Mutating a minibinder against ribosomal protein uL23

The target was large ribosomal subunit protein uL23 from Planctomycetota.

Target sequence: MDDYNIIIRPLITEQGMHFANVKGAYSFEVNKRANKTQIKNAVERIYNVKVQKVRTANRKGKYRRKGRNYGMTPSWKKAVVVLDPDFHIDLF

Starting binder sequence: SLEERIENARNERFLDDFAEFAMLAFDVIELAMDPGKAKQYRKAKRKLRRKAKNLKKQATYLYRNAKKPSHRKTAKANYESVREVERDLLQ

A model of the two together, with the target as the first chain:
Amino acid sequence: MDDYNIIIRPLITEQGMHFANVKGAYSFEVNKRANKTQIKNAVERIYNVKVQKVRTANRKGKYRRKGRNYGMTPSWKKAVVVLDPDFHIDLF
Amino acid sequence: SLEERIENARNERFLDDFAEFAMLAFDVIELAMDPGKAKQYRKAKRKLRRKAKNLKKQATYLYRNAKKPSHRKTAKANYESVREVERDLLQ
Repeated sequence: MDDYNIIIRPLITEQGMHFANVKGAYSFEVNKRANKTQIKNAVERIYNVKVQKVRTANRKGKYRRKGRNYGMTPSWKKAVVVLDPDFHIDLF
Repeated sequence: SLEERIENARNERFLDDFAEFAMLAFDVIELAMDPGKAKQYRKAKRKLRRKAKNLKKQATYLYRNAKKPSHRKTAKANYESVREVERDLLQ
């Protein structure tokens, strides 16, 4: 599985970026089929960093109304990546 | 040595628990921005507080039982990192 099929996008908020810069932990949306090892390796290759730990969690979609129809957005997988203290990711 | 292996295992446990703590911290940040989820926000904050307490206990143990000055420095830094999250998100 290609690294950019594993790491879909960083989850960026202003408060989240502060947490990331101070604590060395970053949040991503990842492929639902990706395991922790695939995520670790993809992040290390994409960003040239060392990853100490990966934690994943499955997240439910959101309930949305489209006109007269109802639907649930797809479920997705969230990952938190804790970096070696000597490394950081500049997401901007 | 046996003592070194025990210390390494406890450090790995800290990293596992810290990653989980960080996941929940990001959730708290997101929930704070959603007024329709005030109950979930309060629940997540209570859980984050419990996990912070556990991490501080682990870091304190590692500090008191550090075999090298560098290990003691890391344990102190880890404790302070958890305290900073408490100040940022739980005060």

Every structure and every effect on binding described here came from computation, not experiment.

The first design mutated the binder with M23V+E84W. M23, in helix 1, lay across target strand residues R55, T56, A57, K78, A79 and V80, while E84, in helix 3, formed a salt bridge with target K23. With these mutations, predicted affinity fell sharply. W84 met target H18 and V22, and V23 reached only target R55 and V80. Valine was probably too short to cover the strands, though the lost bridge may also have mattered.

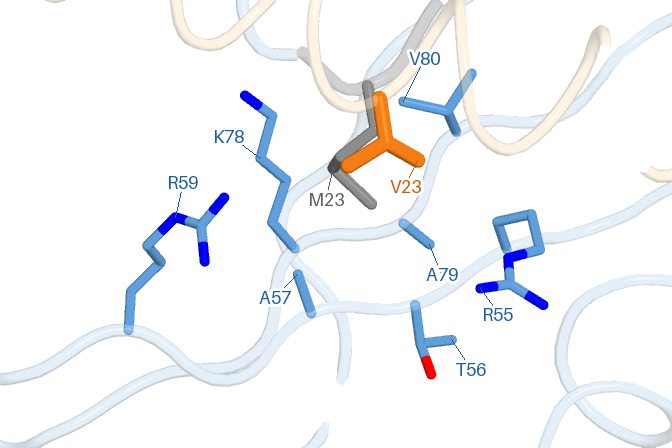
Binder M23V by target R55, A57 and V80, with the old side chain gray, the new one orange and target residues blue. Only one of the repeated predictions is pictured each time, with dashes for its possible hydrogen bonds; some don't hold up in repeat predictions, and the text doesn't count them.

Next came M23V+I29L, again from the starting binder, whose I29 rested against target Q15. Relative to the start, the modelled association was much weaker. L29 still touched Q15, while V23 gave up the same contacts as before, making the shortened residue 23 the likelier cause.

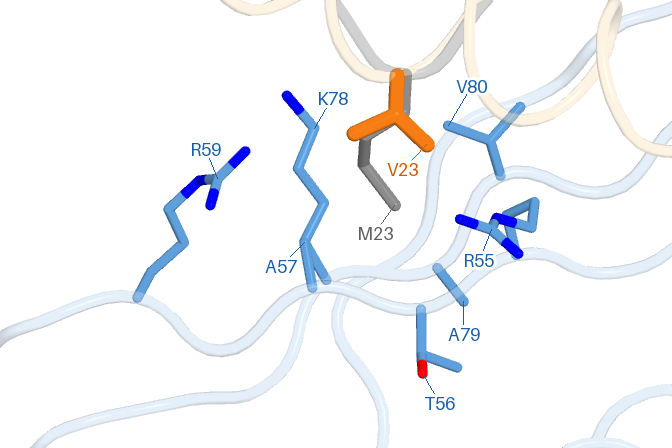
Binder M23V by target R55, T56, A57 and V80.

A19M+D27W changed an alanine lying against target K53 and an aspartate bridging target R59 and K78. The computed verdict was strongly unfavorable. No reliable bound arrangement emerged, so crowding at position 19 and lost charge pairing at 27 remained only possible explanations.

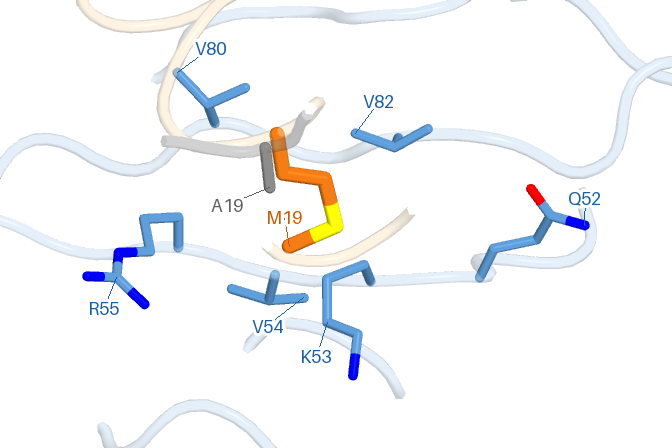
Binder A19M, overlaid on the earlier design's pose, near target K53, R55 and V82.

E84D+D88R altered helix 3, where E84 paired with target K23 and D88 hydrogen-bonded to target H18. The mutations rendered the binder stickier in the prediction, and this became the best design so far. D84 made no lasting contact, but R88 lay against target F19, and binder F18 and V85 gained target V22. Some contacts went, including binder E12's bridge to target K53. Arginine's long side chain may have suited the aromatic ring, although neither mutation was tested alone.

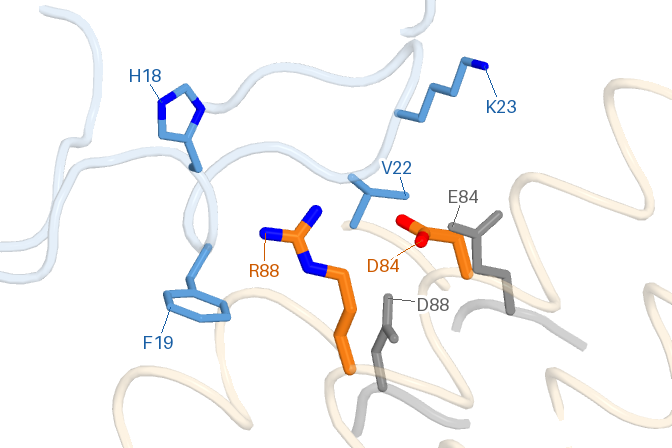
Binder E84D+D88R by target H18, F19 and K23.

D16Q+S81Y was made on that new background. D16 had a salt bridge to target K53, and S81 grazed target K23. Expected affinity dropped steeply. Q16 stayed against K53 without the charge pairing, Y81 met target F19 and K23, and binder F18 and V85 lost target V22. The missing charge or the tyrosine's bulk could have been responsible.

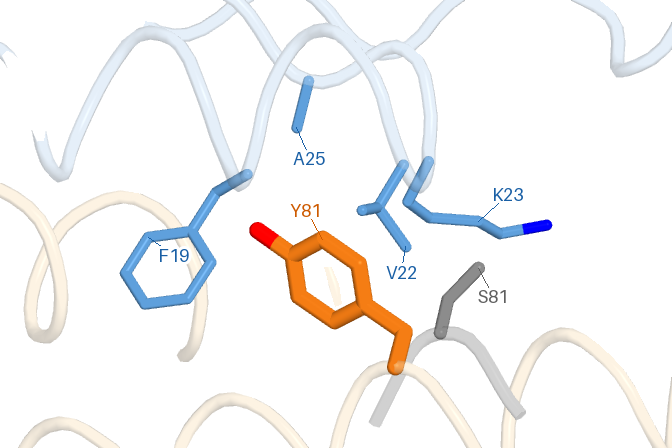
Binder S81Y by target F19, V22 and K23.

In F26M+E30Q, the binder's F26 had been nestled among target A20, V22, Y26, S27 and V80, while E30 had no stable partner. Against the best design so far, the predicted association weakened greatly. Q30 also found no partner, and M26 touched target L11 and K78 instead. A flexible chain probably could not fill the space as the ring had.

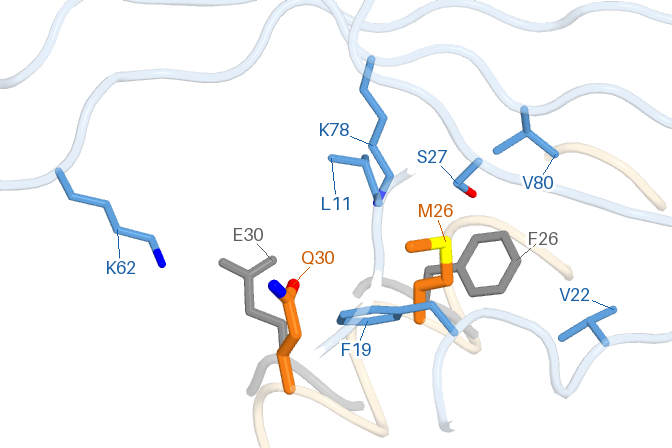
Binder F26M+E30Q with target L11, V22, S27, K78 and V80.

E3A+M23T combined a position away from the target with the methionine spanning the target's strands. The modelled verdict was heavily unfavorable. A3 made no contact and T23 kept only target V80. Like valine, threonine is short and branched, again suggesting that this position needed reach.

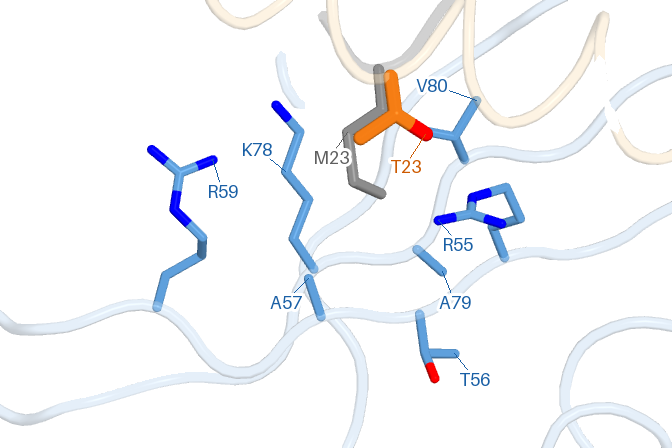
Binder M23T by target R55, A57 and V80.

L15Q+F18W changed a leucine touching target Q52 and a phenylalanine touching target V22 and V82. It left the binder far less sticky in the model. Q15 shifted to target K53, while W18 kept V82 but traded V22 for target K23. The larger ring may have fitted poorly between the valines, or the leucine's nonpolar surface may have been missed.

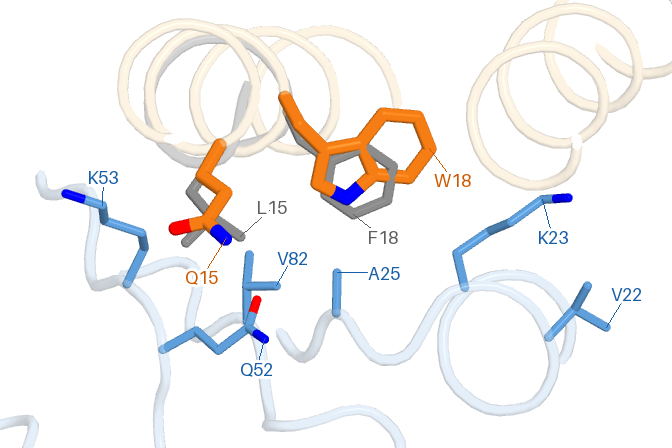
Binder L15Q+F18W by target V22, K23, Q52, K53 and V82.

F26M+I29M revisited the binder's enclosed F26, along with I29, which by then leaned on target F19. Predicted affinity decreased greatly. M26 retained only target S27, and M29 moved to target Q15. Both designs containing F26M had fared badly, which pointed toward the lost ring.

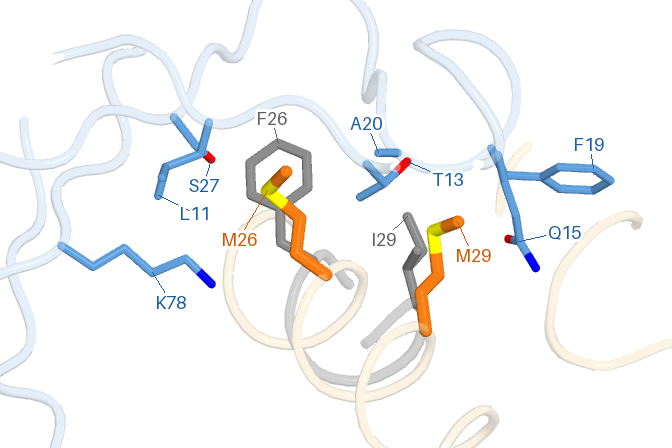
Binder F26M+I29M by target Q15, F19, A20 and S27.

F18M+M33Q replaced the ring against target V22 and V82 and a methionine against target Q15. The computed association was much weaker than for the best design so far. M18 held no lasting contact, and Q33 merely brushed target E14. Both positions lost packing, so the blame could not be divided.

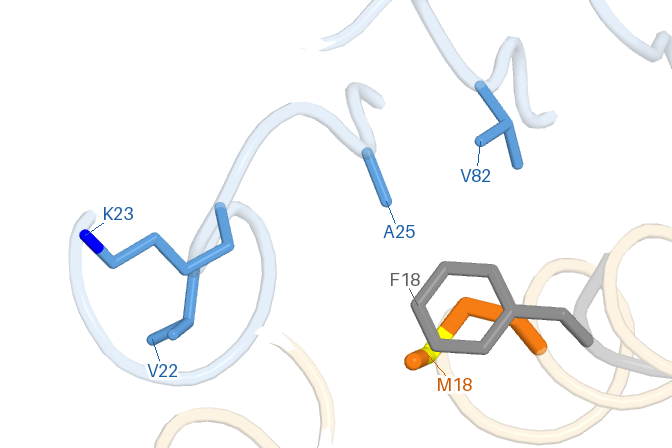
Binder F18M by target V22 and V82.

L15K+D27K put lysines in place of the leucine beside target Q52 and the aspartate paired with target R59 and K78. The predicted verdict was very unfavorable. The complex could not be modelled with confidence, but repulsion was plausible, since both sites faced positive target residues, including K53 near position 15.

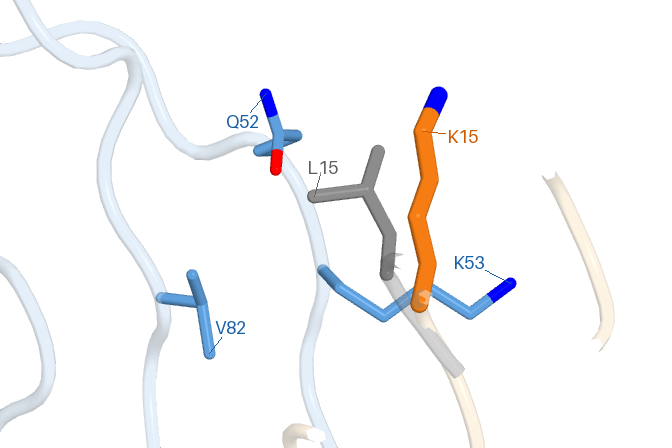
Binder L15K near target Q52, K53 and V82.

F26I+M33E changed the ring lying among target V22, S27 and V80 and the methionine at target Q15. It made the binder much less sticky in the prediction. I26 only skimmed target S27, K78 and V80, and E33 skimmed target T13 and Q15. As with methionine, being hydrophobic was apparently not enough at position 26.

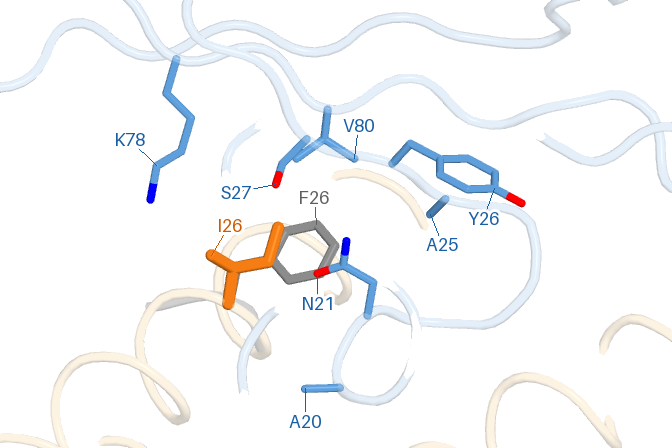
Binder F26I by target Y26, S27, K78 and V80.

I29F+R88Q altered two binder residues that both touched target F19. Expected affinity decreased. F29 spread over target Q15, G16 and F19, but Q88 only grazed target H18, and binder F18 and V85 lost target V22. The larger ring may have gained its contacts at the expense of the fit elsewhere.

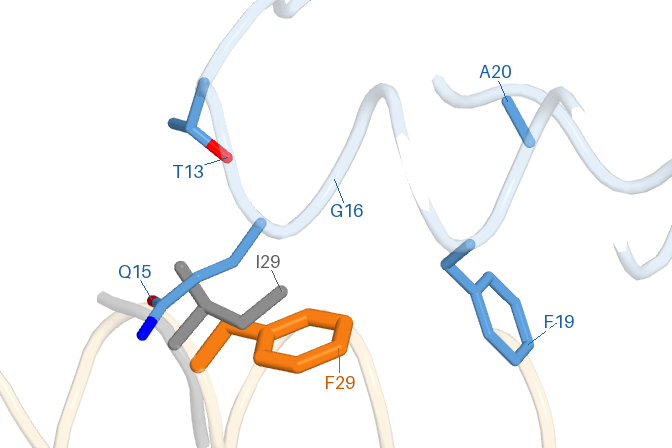
Binder I29F by target Q15, G16 and F19.

M23V+V85I shortened the methionine on the target's strands and enlarged the valine against target V22. Relative to the best design so far, the modelled association weakened sharply. I85 moved to target F19, and V23 again reached only target R55 and V80. M23V had now accompanied a large loss with three different partners, strengthening the case for methionine.

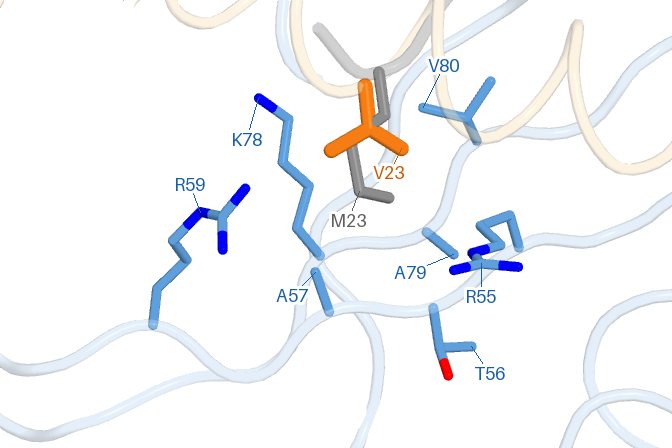
Binder M23V by target R55, A57, K78 and V80.

K53E+N78F changed the binder's own K53, in helix 2, and its N78, in helix 3, neither of which held a stable target contact. The computed verdict was favorable, and this became the best design so far. E53 remained without a partner, while F78 settled against target V82. Binder E12 regained its bridge to target K53, D16 switched its bridge to target R55, and K73 paired with target D86. The ring probably extended the hydrophobic contact, but the charge reversal may also have helped against this basic target.

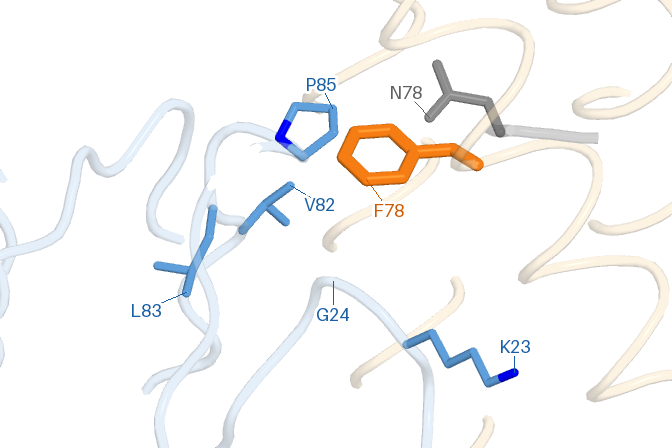
Binder N78F by target V82, L83 and P85.

A25T+R88E was built on that design. A25 grazed target V22, while R88 lay on target F19 and hydrogen-bonded to the backbone of target F19 and N21. The binder came out about as sticky as before in the prediction, and the mutations were not kept. T25 sat more firmly against V22, and E88 lost contact. Either the changes offset each other, or the arginine mattered less than its contacts suggested.

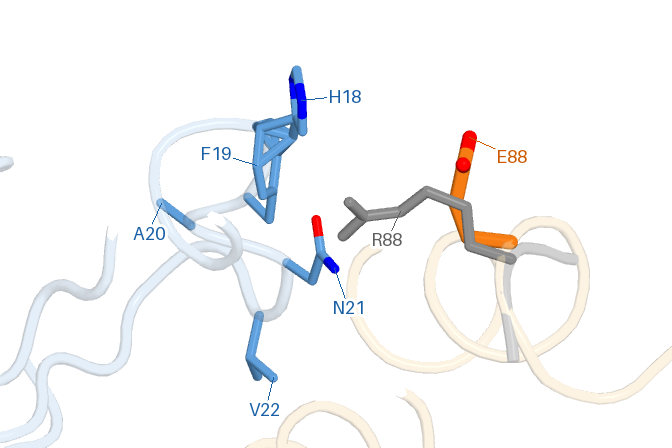
Binder R88E by target H18, F19 and N21.

F18E+F26R put charges in place of both helix 1 rings, F18 on target V22 and V82 and F26 on target V22, S27 and V80. Predicted affinity plunged. No dependable complex was obtained, consistent with the cost of burying charges against valines.

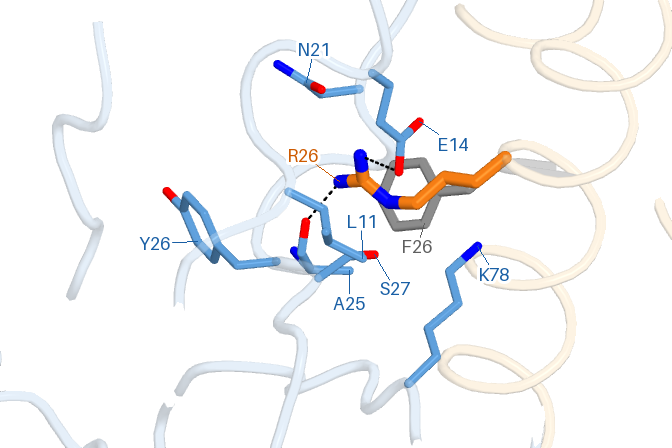
Binder F26R near target A25, Y26, S27 and K78.

A22E+K73L changed an alanine against target V22 and the lysine bridging target D86. The expected association was far weaker than for the best design so far. The model found no trustworthy placement. A glutamate crowded against the valine, or the lost bridge, could have explained this.

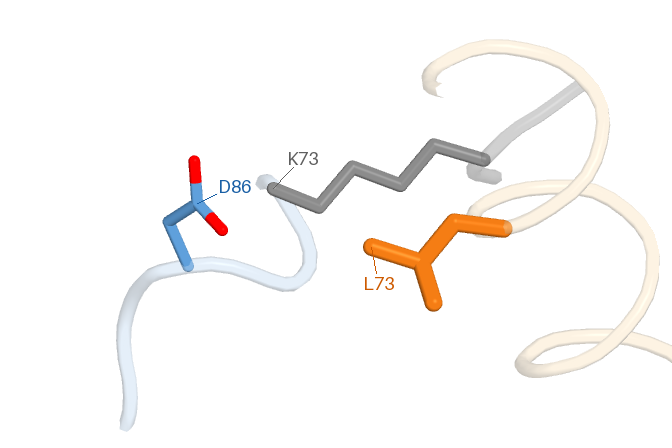
Binder K73L, overlaid on the earlier design's pose, near target D86.

The best design overall carried K53E+N78F+E84D+D88R. It was predicted to bind far better than the start, with a confidently modelled interface.

Final binder sequence: SLEERIENARNERFLDDFAEFAMLAFDVIELAMDPGKAKQYRKAKRKLRRKAENLKKQATYLYRNAKKPSHRKTAKAFYESVRDVERRLLQ

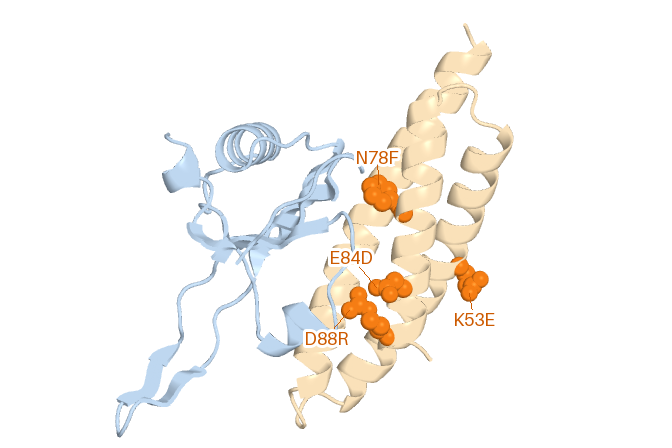
The final complex, with the target pale blue, the binder pale orange and side chains that differ from the start as orange spheres.

The predictions favored a binder whose helix 1 covered the target's nonpolar surface with well-fitted side chains. Binder M23 supplied length across target R55, T56, A57 and V80, while phenylalanines at binder positions 18 and 26 covered target V22, V80 and V82. Beside them, the favored design kept L15 and small alanines at 19 and 22. Acidic binder residues E12, D16, E20 and D27 matched target K53, R55, R59 and K78.

On helix 3, the favored design placed F78 on target V82, V85 on target V22 and K73 opposite target D86, while position 88 appeared more forgiving. Since mutations came in pairs, individual preferences were inferences, best supported at positions 23 and 26. The predictions argued against short branched residues at 23, replacing either helix 1 phenylalanine, putting charges against the target's valines, and removing the acids that faced its basic residues.